The target is a cystatin-B-like protein from Polypteridae.

Target sequence: MAEVHGGWTAIKPADSNVKAICKEVRPDVEKRVGKSFEEFTPLQYTSLQKKGIDYWIKVHVGGEDSLHMKAHHSFGTFGEGTKIIIVDAKKSADELVPK

Starting nanobody, numbered sequentially along the chain: QVQLVESGGGLVQAGDSLRLSCAASGRTDNFLAAGWFRQALGKEREFVAVIFWISGRTYYTDSVKGRFTISRDNAKNTVYLQMNSLKPEDTAVYYCARGTSLRGKRYTRADKYDYWGQGTQVTVSS

All structures and outcomes here are model predictions, and none has been checked by experiment.

## Candidate 1: W53F and S55K

With W53F and S55K in CDR2, predicted binding is stronger than for the starting nanobody. Trp53 makes a backbone hydrogen bond to target Asn17, which Phe53 only grazes. Ser55 lies against target Phe75 and hydrogen-bonds to Glu80, while the longer Lys55 gives up that bond and packs against both Ile53 and Phe75 of the target.

The pose also shifts. Binder Asp29 reaches Ser16 and forms a salt bridge with Lys19, Tyr59 meets Thr77, and Leu102 loses its hold on Glu24, Glu80 and Gly81. Neither mutation can be credited alone. Both are carried into the template, the best design so far, on which each new candidate is built and against which it is judged.

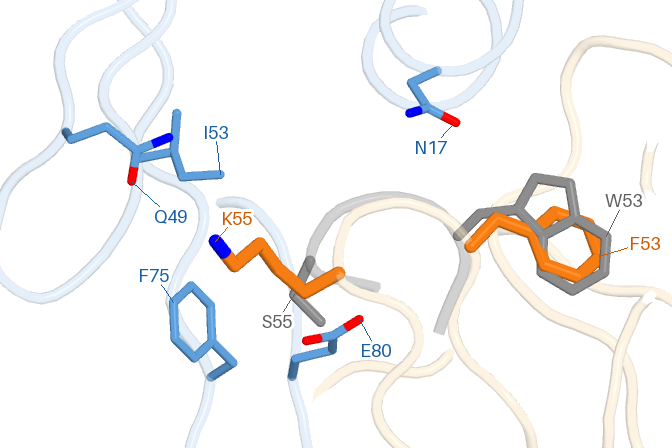
W53F and S55K near target Asn17, Ile53, Phe75 and Glu80, with old side chains gray, new ones orange and target residues blue. These views use one predicted model apiece and draw its polar contacts as dashes; a bond that most other predictions lack is treated as absent in the text.

## Candidate 2: F31H

F31H, in CDR1, ranks far worse. Phe31 only brushes Ala20 and Lys23 on the target helix, yet with the smaller, more polar histidine no reliable complex is predicted. Such light contact does not explain the loss, though the phenyl ring may support the loop's shape. Phe31 stays.

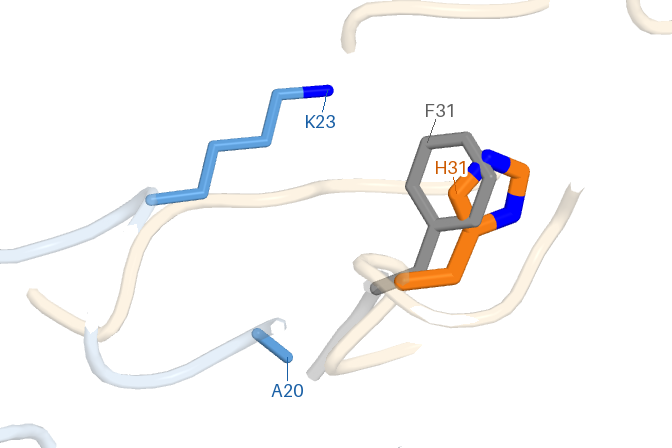
F31H laid onto the template's pose, beside target Ala20 and Lys23.

## Candidate 3: T100I

T100I, in CDR3, leaves predicted binding essentially unchanged. Thr100 rests against target Lys23, and isoleucine keeps that contact while extending to Glu24. Extra hydrocarbon beside these charged helix residues seems to bring little, and the template keeps threonine.

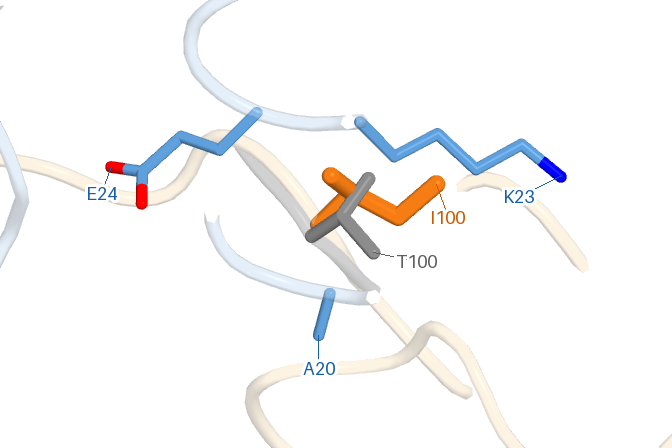
T100I with target Ala20, Lys23 and Glu24.

## Candidate 4: R103T

Computed binding goes down with R103T in CDR3. Arg103 forms a salt bridge with target Asp28, packs against Gly81 and hydrogen-bonds to the Thr82 backbone. Short, neutral threonine stays by Gly81 and gains packing and a backbone-to-backbone hydrogen bond with Glu80, but it loses Asp28 and Thr82.

Elsewhere, binder Phe52 and Ser101 gain contacts, while Tyr59 leaves Phe78 and Gly79, and Thr100 leaves Lys23. Arginine's reach and charge probably suit this acidic site, and it is retained.

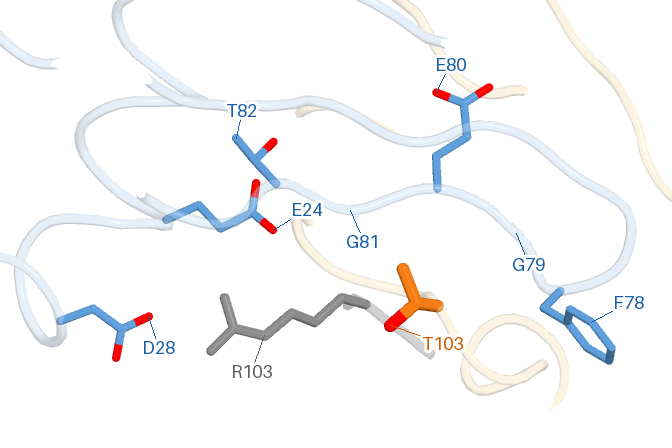
R103T among target Glu24, Asp28, Glu80, Gly81 and Thr82.

## Candidate 5: L32I and F52K

Combining L32I in CDR1 with F52K in CDR2 gives a large predicted loss. In the template, Leu32 sits against target Ala20 and Glu24, and Phe52 against Glu80. The variant has no dependable pose, so its contacts cannot be read. Branching close to the backbone at 32 or replacing a ring with a charge at 52 could each be disruptive. Neither is kept.

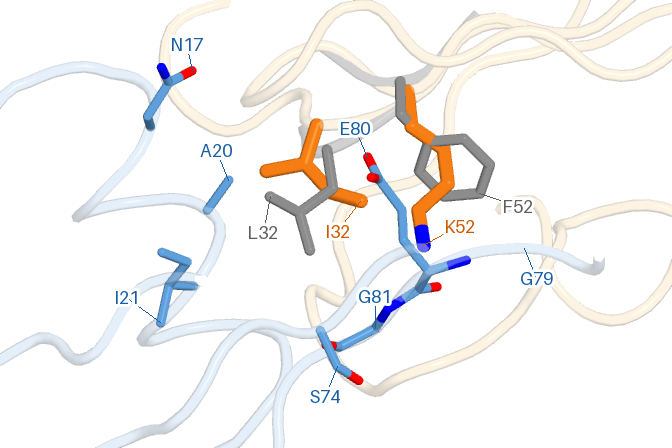
L32I and F52K overlaid on the template's pose, near target Ala20, Ile21, Gly79 and Glu80.

## Candidate 6: N30K and L102I

The pair N30K in CDR1 and L102I in CDR3 ranks much worse. Asn30 packs against target Lys19 and Lys23, while Leu102 hardly meets Glu80. The mutant's placement on the target is uncertain. A new lysine beside target lysines could be repelled, but that effect cannot be separated from L102I. The template stands.

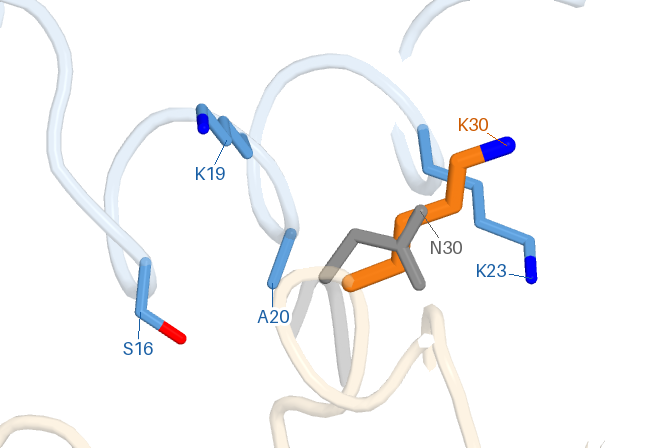
N30K superimposed on the template's pose, with target Ser16, Lys19, Ala20 and Lys23.

## Candidate 7: F31G

Predicted binding is weaker with F31G. Removing the ring leaves only a faint contact with target Ala20, and neighboring CDR1 contacts rearrange. Binder Asp29 leaves Ser16 and switches its salt bridge from Lys19 to Lys23, while Asn30 loses Lys23. Together with F31H, this suggests that Phe31 helps position the loop, and it remains in place.

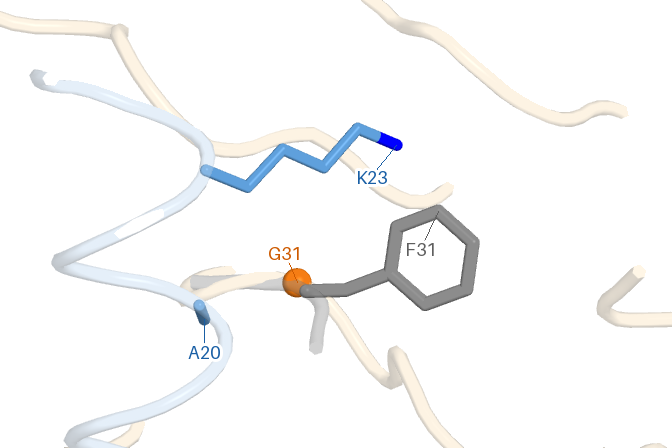
F31G next to target Ala20 and Lys23.

## Candidate 8: D114T

D114T, in CDR3, reduces predicted binding. Asp114 is at the very edge of contact with target Lys23, and threonine has no consistent partner. The contacts say little here, although the negative charge may attract the lysine from a distance or help organize CDR3. Aspartate is kept.

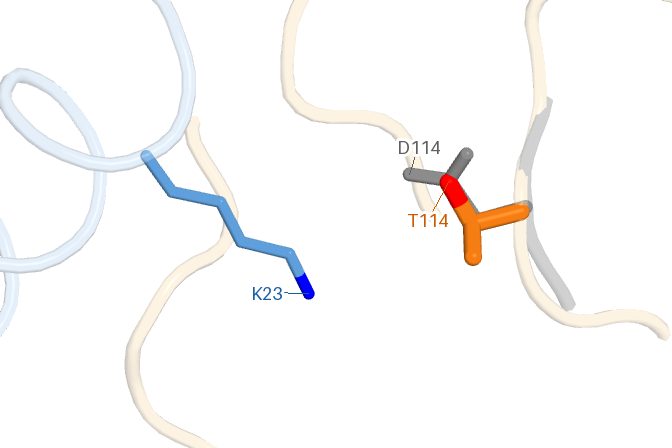
D114T and target Lys23.

## Candidate 9: N30G

N30G produces a large predicted gain. Asn30's side chain lies against target Lys19 and Lys23, whereas Gly30 hydrogen-bonds through its backbone to Ser16. Glycine's small size and conformational freedom plausibly let CDR1 fit the helix more comfortably. Binder Ile54 also gains packing on Phe75, although Leu32 draws back from Ala20 and Glu24, and Tyr59 from Thr77. The mutation joins the template.

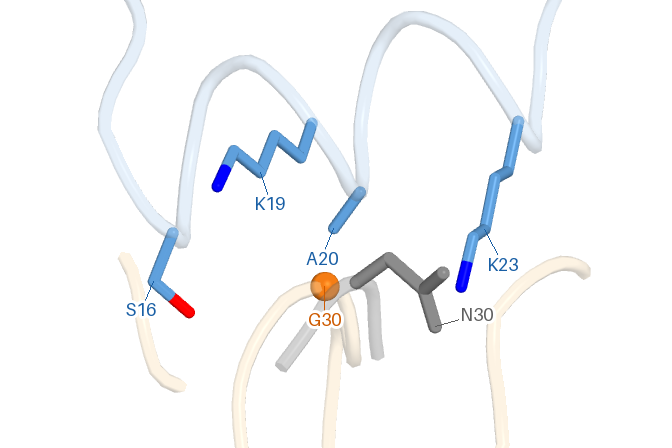
N30G alongside target Ser16, Lys19, Ala20 and Lys23.

## Candidate 10: L102W

The L102W candidate ranks worse. Where leucine only skims target Glu80, Trp102 makes a backbone-to-backbone hydrogen bond with it. Binder Ser101 gains a hydrogen bond to Glu24, but Thr100 comes off Ala20. The added bonds do not translate into a benefit, perhaps because the bulky indole disturbs CDR3 without finding packing of its own. Leucine stays.

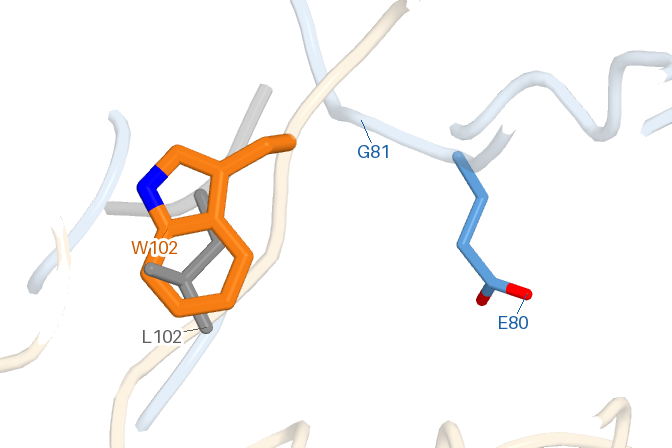
L102W by target Glu80 and Gly81.

## Candidate 11: Y59F and G104L

Y59F in CDR2 and G104L in CDR3 together lower computed binding. Phe59 preserves tyrosine's packing against Phe78 and Gly79 in the target loop, but the hydrogen bond to the Gly76 backbone disappears along with the hydroxyl. Leu104, like glycine, only grazes Phe78, Gly79 and Glu80, and binder Thr100 loses Ala20. The missing bond or the loss of glycine's flexibility could be responsible. Both mutations are dropped.

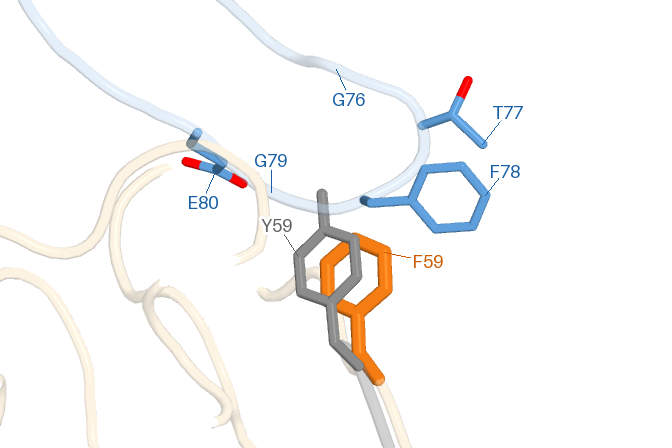
Y59F beside target Gly76, Thr77, Phe78 and Gly79.

## Candidate 12: R57L and Y59L

Predicted binding is much weaker with R57L and Y59L in CDR2. Arg57 packs against target Phe75 and hydrogen-bonds to the Gly76 backbone, while Leu57 instead meets Gly79 and Glu80, bonding to the latter through its own backbone. Leu59 gives up tyrosine's Gly76 bond and ring packing, and is left just brushing Thr77 and Gly79.

Binder Leu32 and Phe52 gain contacts, but Ile54 loses Phe75, Lys105 loses Phe78, and Tyr107 loses its bond to the Phe78 backbone. The leucines together appear to loosen the grip on this loop, and neither is adopted.

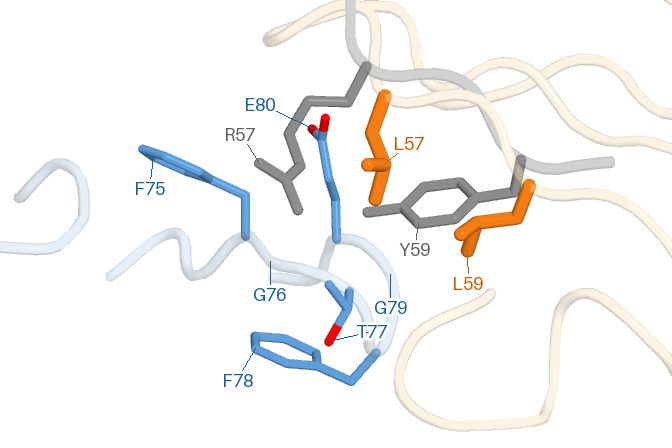
R57L and Y59L along the target segment from Phe75 to Glu80.

## Candidate 13: L32M

With L32M in CDR1, predicted binding is improved. Leu32 by now only skirts target Ala20, Glu24 and His73. Methionine packs against all of them and reaches Ile21 as well. Its longer, flexible, unbranched side chain probably fills the space between helix and strand better than leucine can. Met32 becomes part of the template.

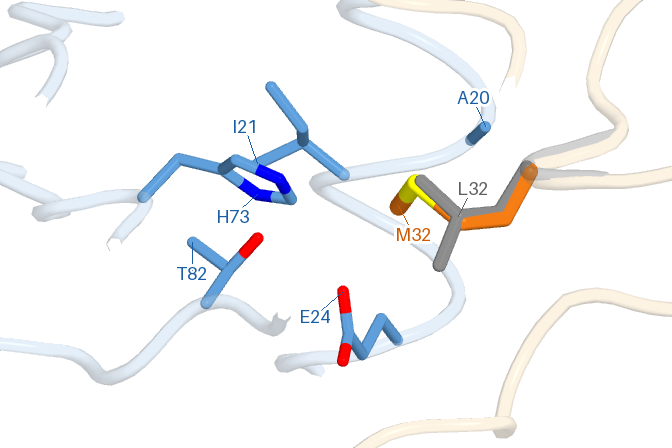
L32M among target Ala20, Ile21, Glu24 and His73.

## Candidate 14: K55I and R57D

Computed binding falls sharply with K55I and R57D in CDR2. Lys55 and Arg57 both lie against target Phe75, and Arg57 bonds to the Gly76 backbone and, in the current template, forms a salt bridge with Glu80. The variant yields no trustworthy binding mode. Losing both positive charges and placing an acid near Glu80 is a likely cause, though the share of each mutation is unknown. Neither is carried forward.

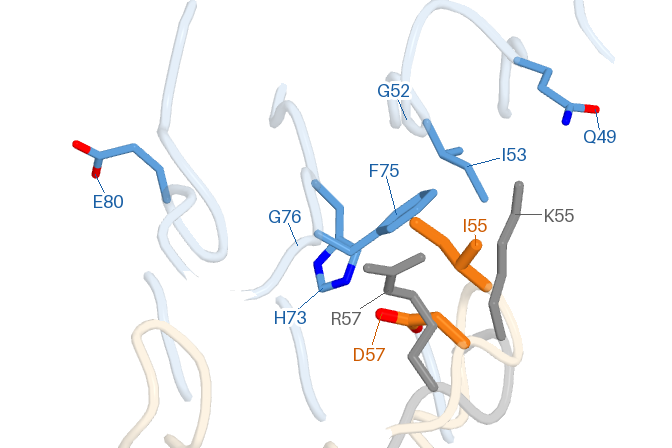
K55I and R57D laid onto the template's pose, near target Ile53, Phe75, Gly76 and Glu80.

## Candidate 15: Y59F and T100Y

Y59F paired with T100Y ranks about level with the template. Phe59 still packs against target Phe78 and Gly79 but loses the hydrogen bonds to the Gly76 and Gly79 backbones. Tyr100 keeps only Lys23, whereas threonine also touches Ala20 and Glu24. Binder Arg57 gains a bond to the Gly79 backbone and Ser101 meets Glu24, which may compensate. The Tyr59 hydroxyl thus looks dispensable in this combination, but the template is unchanged.

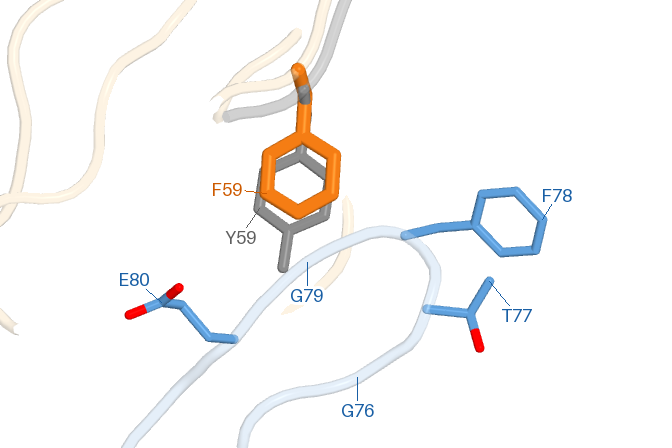
Y59F with the target segment from Gly76 to Glu80.

## Candidate 16: R57Y

R57Y brings a predicted loss. Tyrosine preserves the packing against target Phe75, but neither the hydrogen bond to the Gly76 backbone nor the salt bridge with Glu80. This single mutation suggests that packing alone is insufficient at 57 and that arginine's charged, hydrogen-bonding tip matters. Arg57 stays.

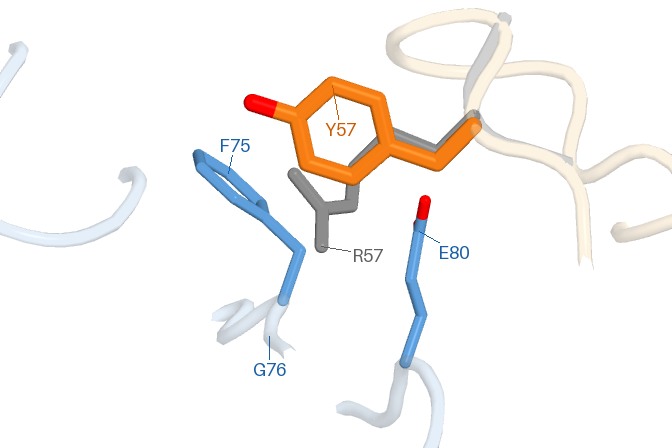
R57Y facing target Phe75, Gly76 and Glu80.

## Candidate 17: L102N

Predicted binding is greatly reduced by L102N. Leucine is only in marginal contact with target Glu80, and asparagine is similarly marginal with Glu24 and Glu80. The larger changes are elsewhere: binder Met32 loses Glu24, Arg57 loses its Glu80 salt bridge and Tyr59 loses Phe78, while Phe52 gains Gly79. Given that tryptophan also ranks worse, leucine's particular size and nonpolar shape may help hold the binding loops in position. It is retained.

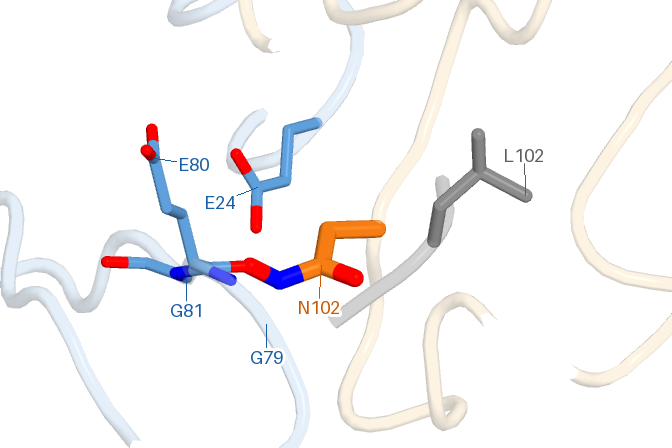
L102N near target Glu24, Gly79, Glu80 and Gly81.

## Candidate 18: D29H

D29H, in CDR1, ranks worse. Histidine maintains aspartate's packing against target Ser16 but loses the salt bridge with Lys19. The negative charge is probably what makes this position useful beside the basic part of the helix, so Asp29 is kept.

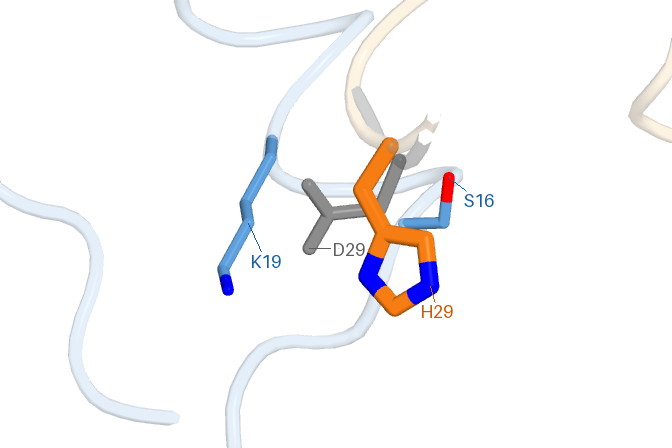
D29H with target Ser16 and Lys19.

## The final design and the target's preferences

The best design is candidate 13, which carries N30G, L32M, W53F and S55K. It ranks far better than the starting nanobody, and its interface is predicted with confidence.

Final sequence: QVQLVESGGGLVQAGDSLRLSCAASGRTDGFMAAGWFRQALGKEREFVAVIFFIKGRTYYTDSVKGRFTISRDNAKNTVYLQMNSLKPEDTAVYYCARGTSLRGKRYTRADKYDYWGQGTQVTVSS

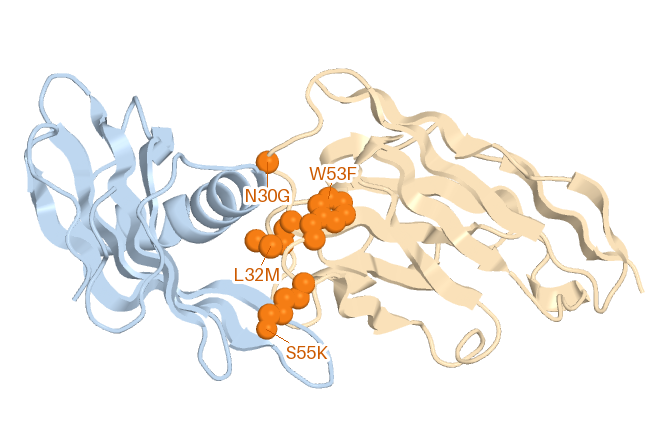
The final complex, with the target pale blue, the binder pale orange and side chains that differ from the start as orange spheres.

Along the target helix, the predictions favor an acid at binder position 29 for Lys19, glycine at 30 for a backbone bond to Ser16, and a long, flexible, nonpolar side chain at 32 to reach Ala20, Ile21, Glu24 and His73. They also favor arginine at 103, which spans from Asp28 to the Thr82 backbone. Position 100 appears more tolerant.

On the target's strands and loop, the favored arrangement gathers binder Ile54, Lys55 and Arg57 around Phe75, with Arg57 also engaging Gly76 and Glu80, and Phe52 resting against Glu80. Lys55 and Phe53 are supported only as a pair. Aromatic rings at binder positions 59 and 107 cover Phe78 and Gly79, with Lys105 also against Phe78.

The predictions argue against removing the charges at binder positions 29, 57 and 103, and against replacing Arg57 and Tyr59 together with leucines. They also favor keeping Phe31, Leu102 and Asp114, which hardly touch the target yet rank above every replacement tried. An added contact or hydrogen bond is not enough for a predicted gain when it comes at the expense of the surrounding interface.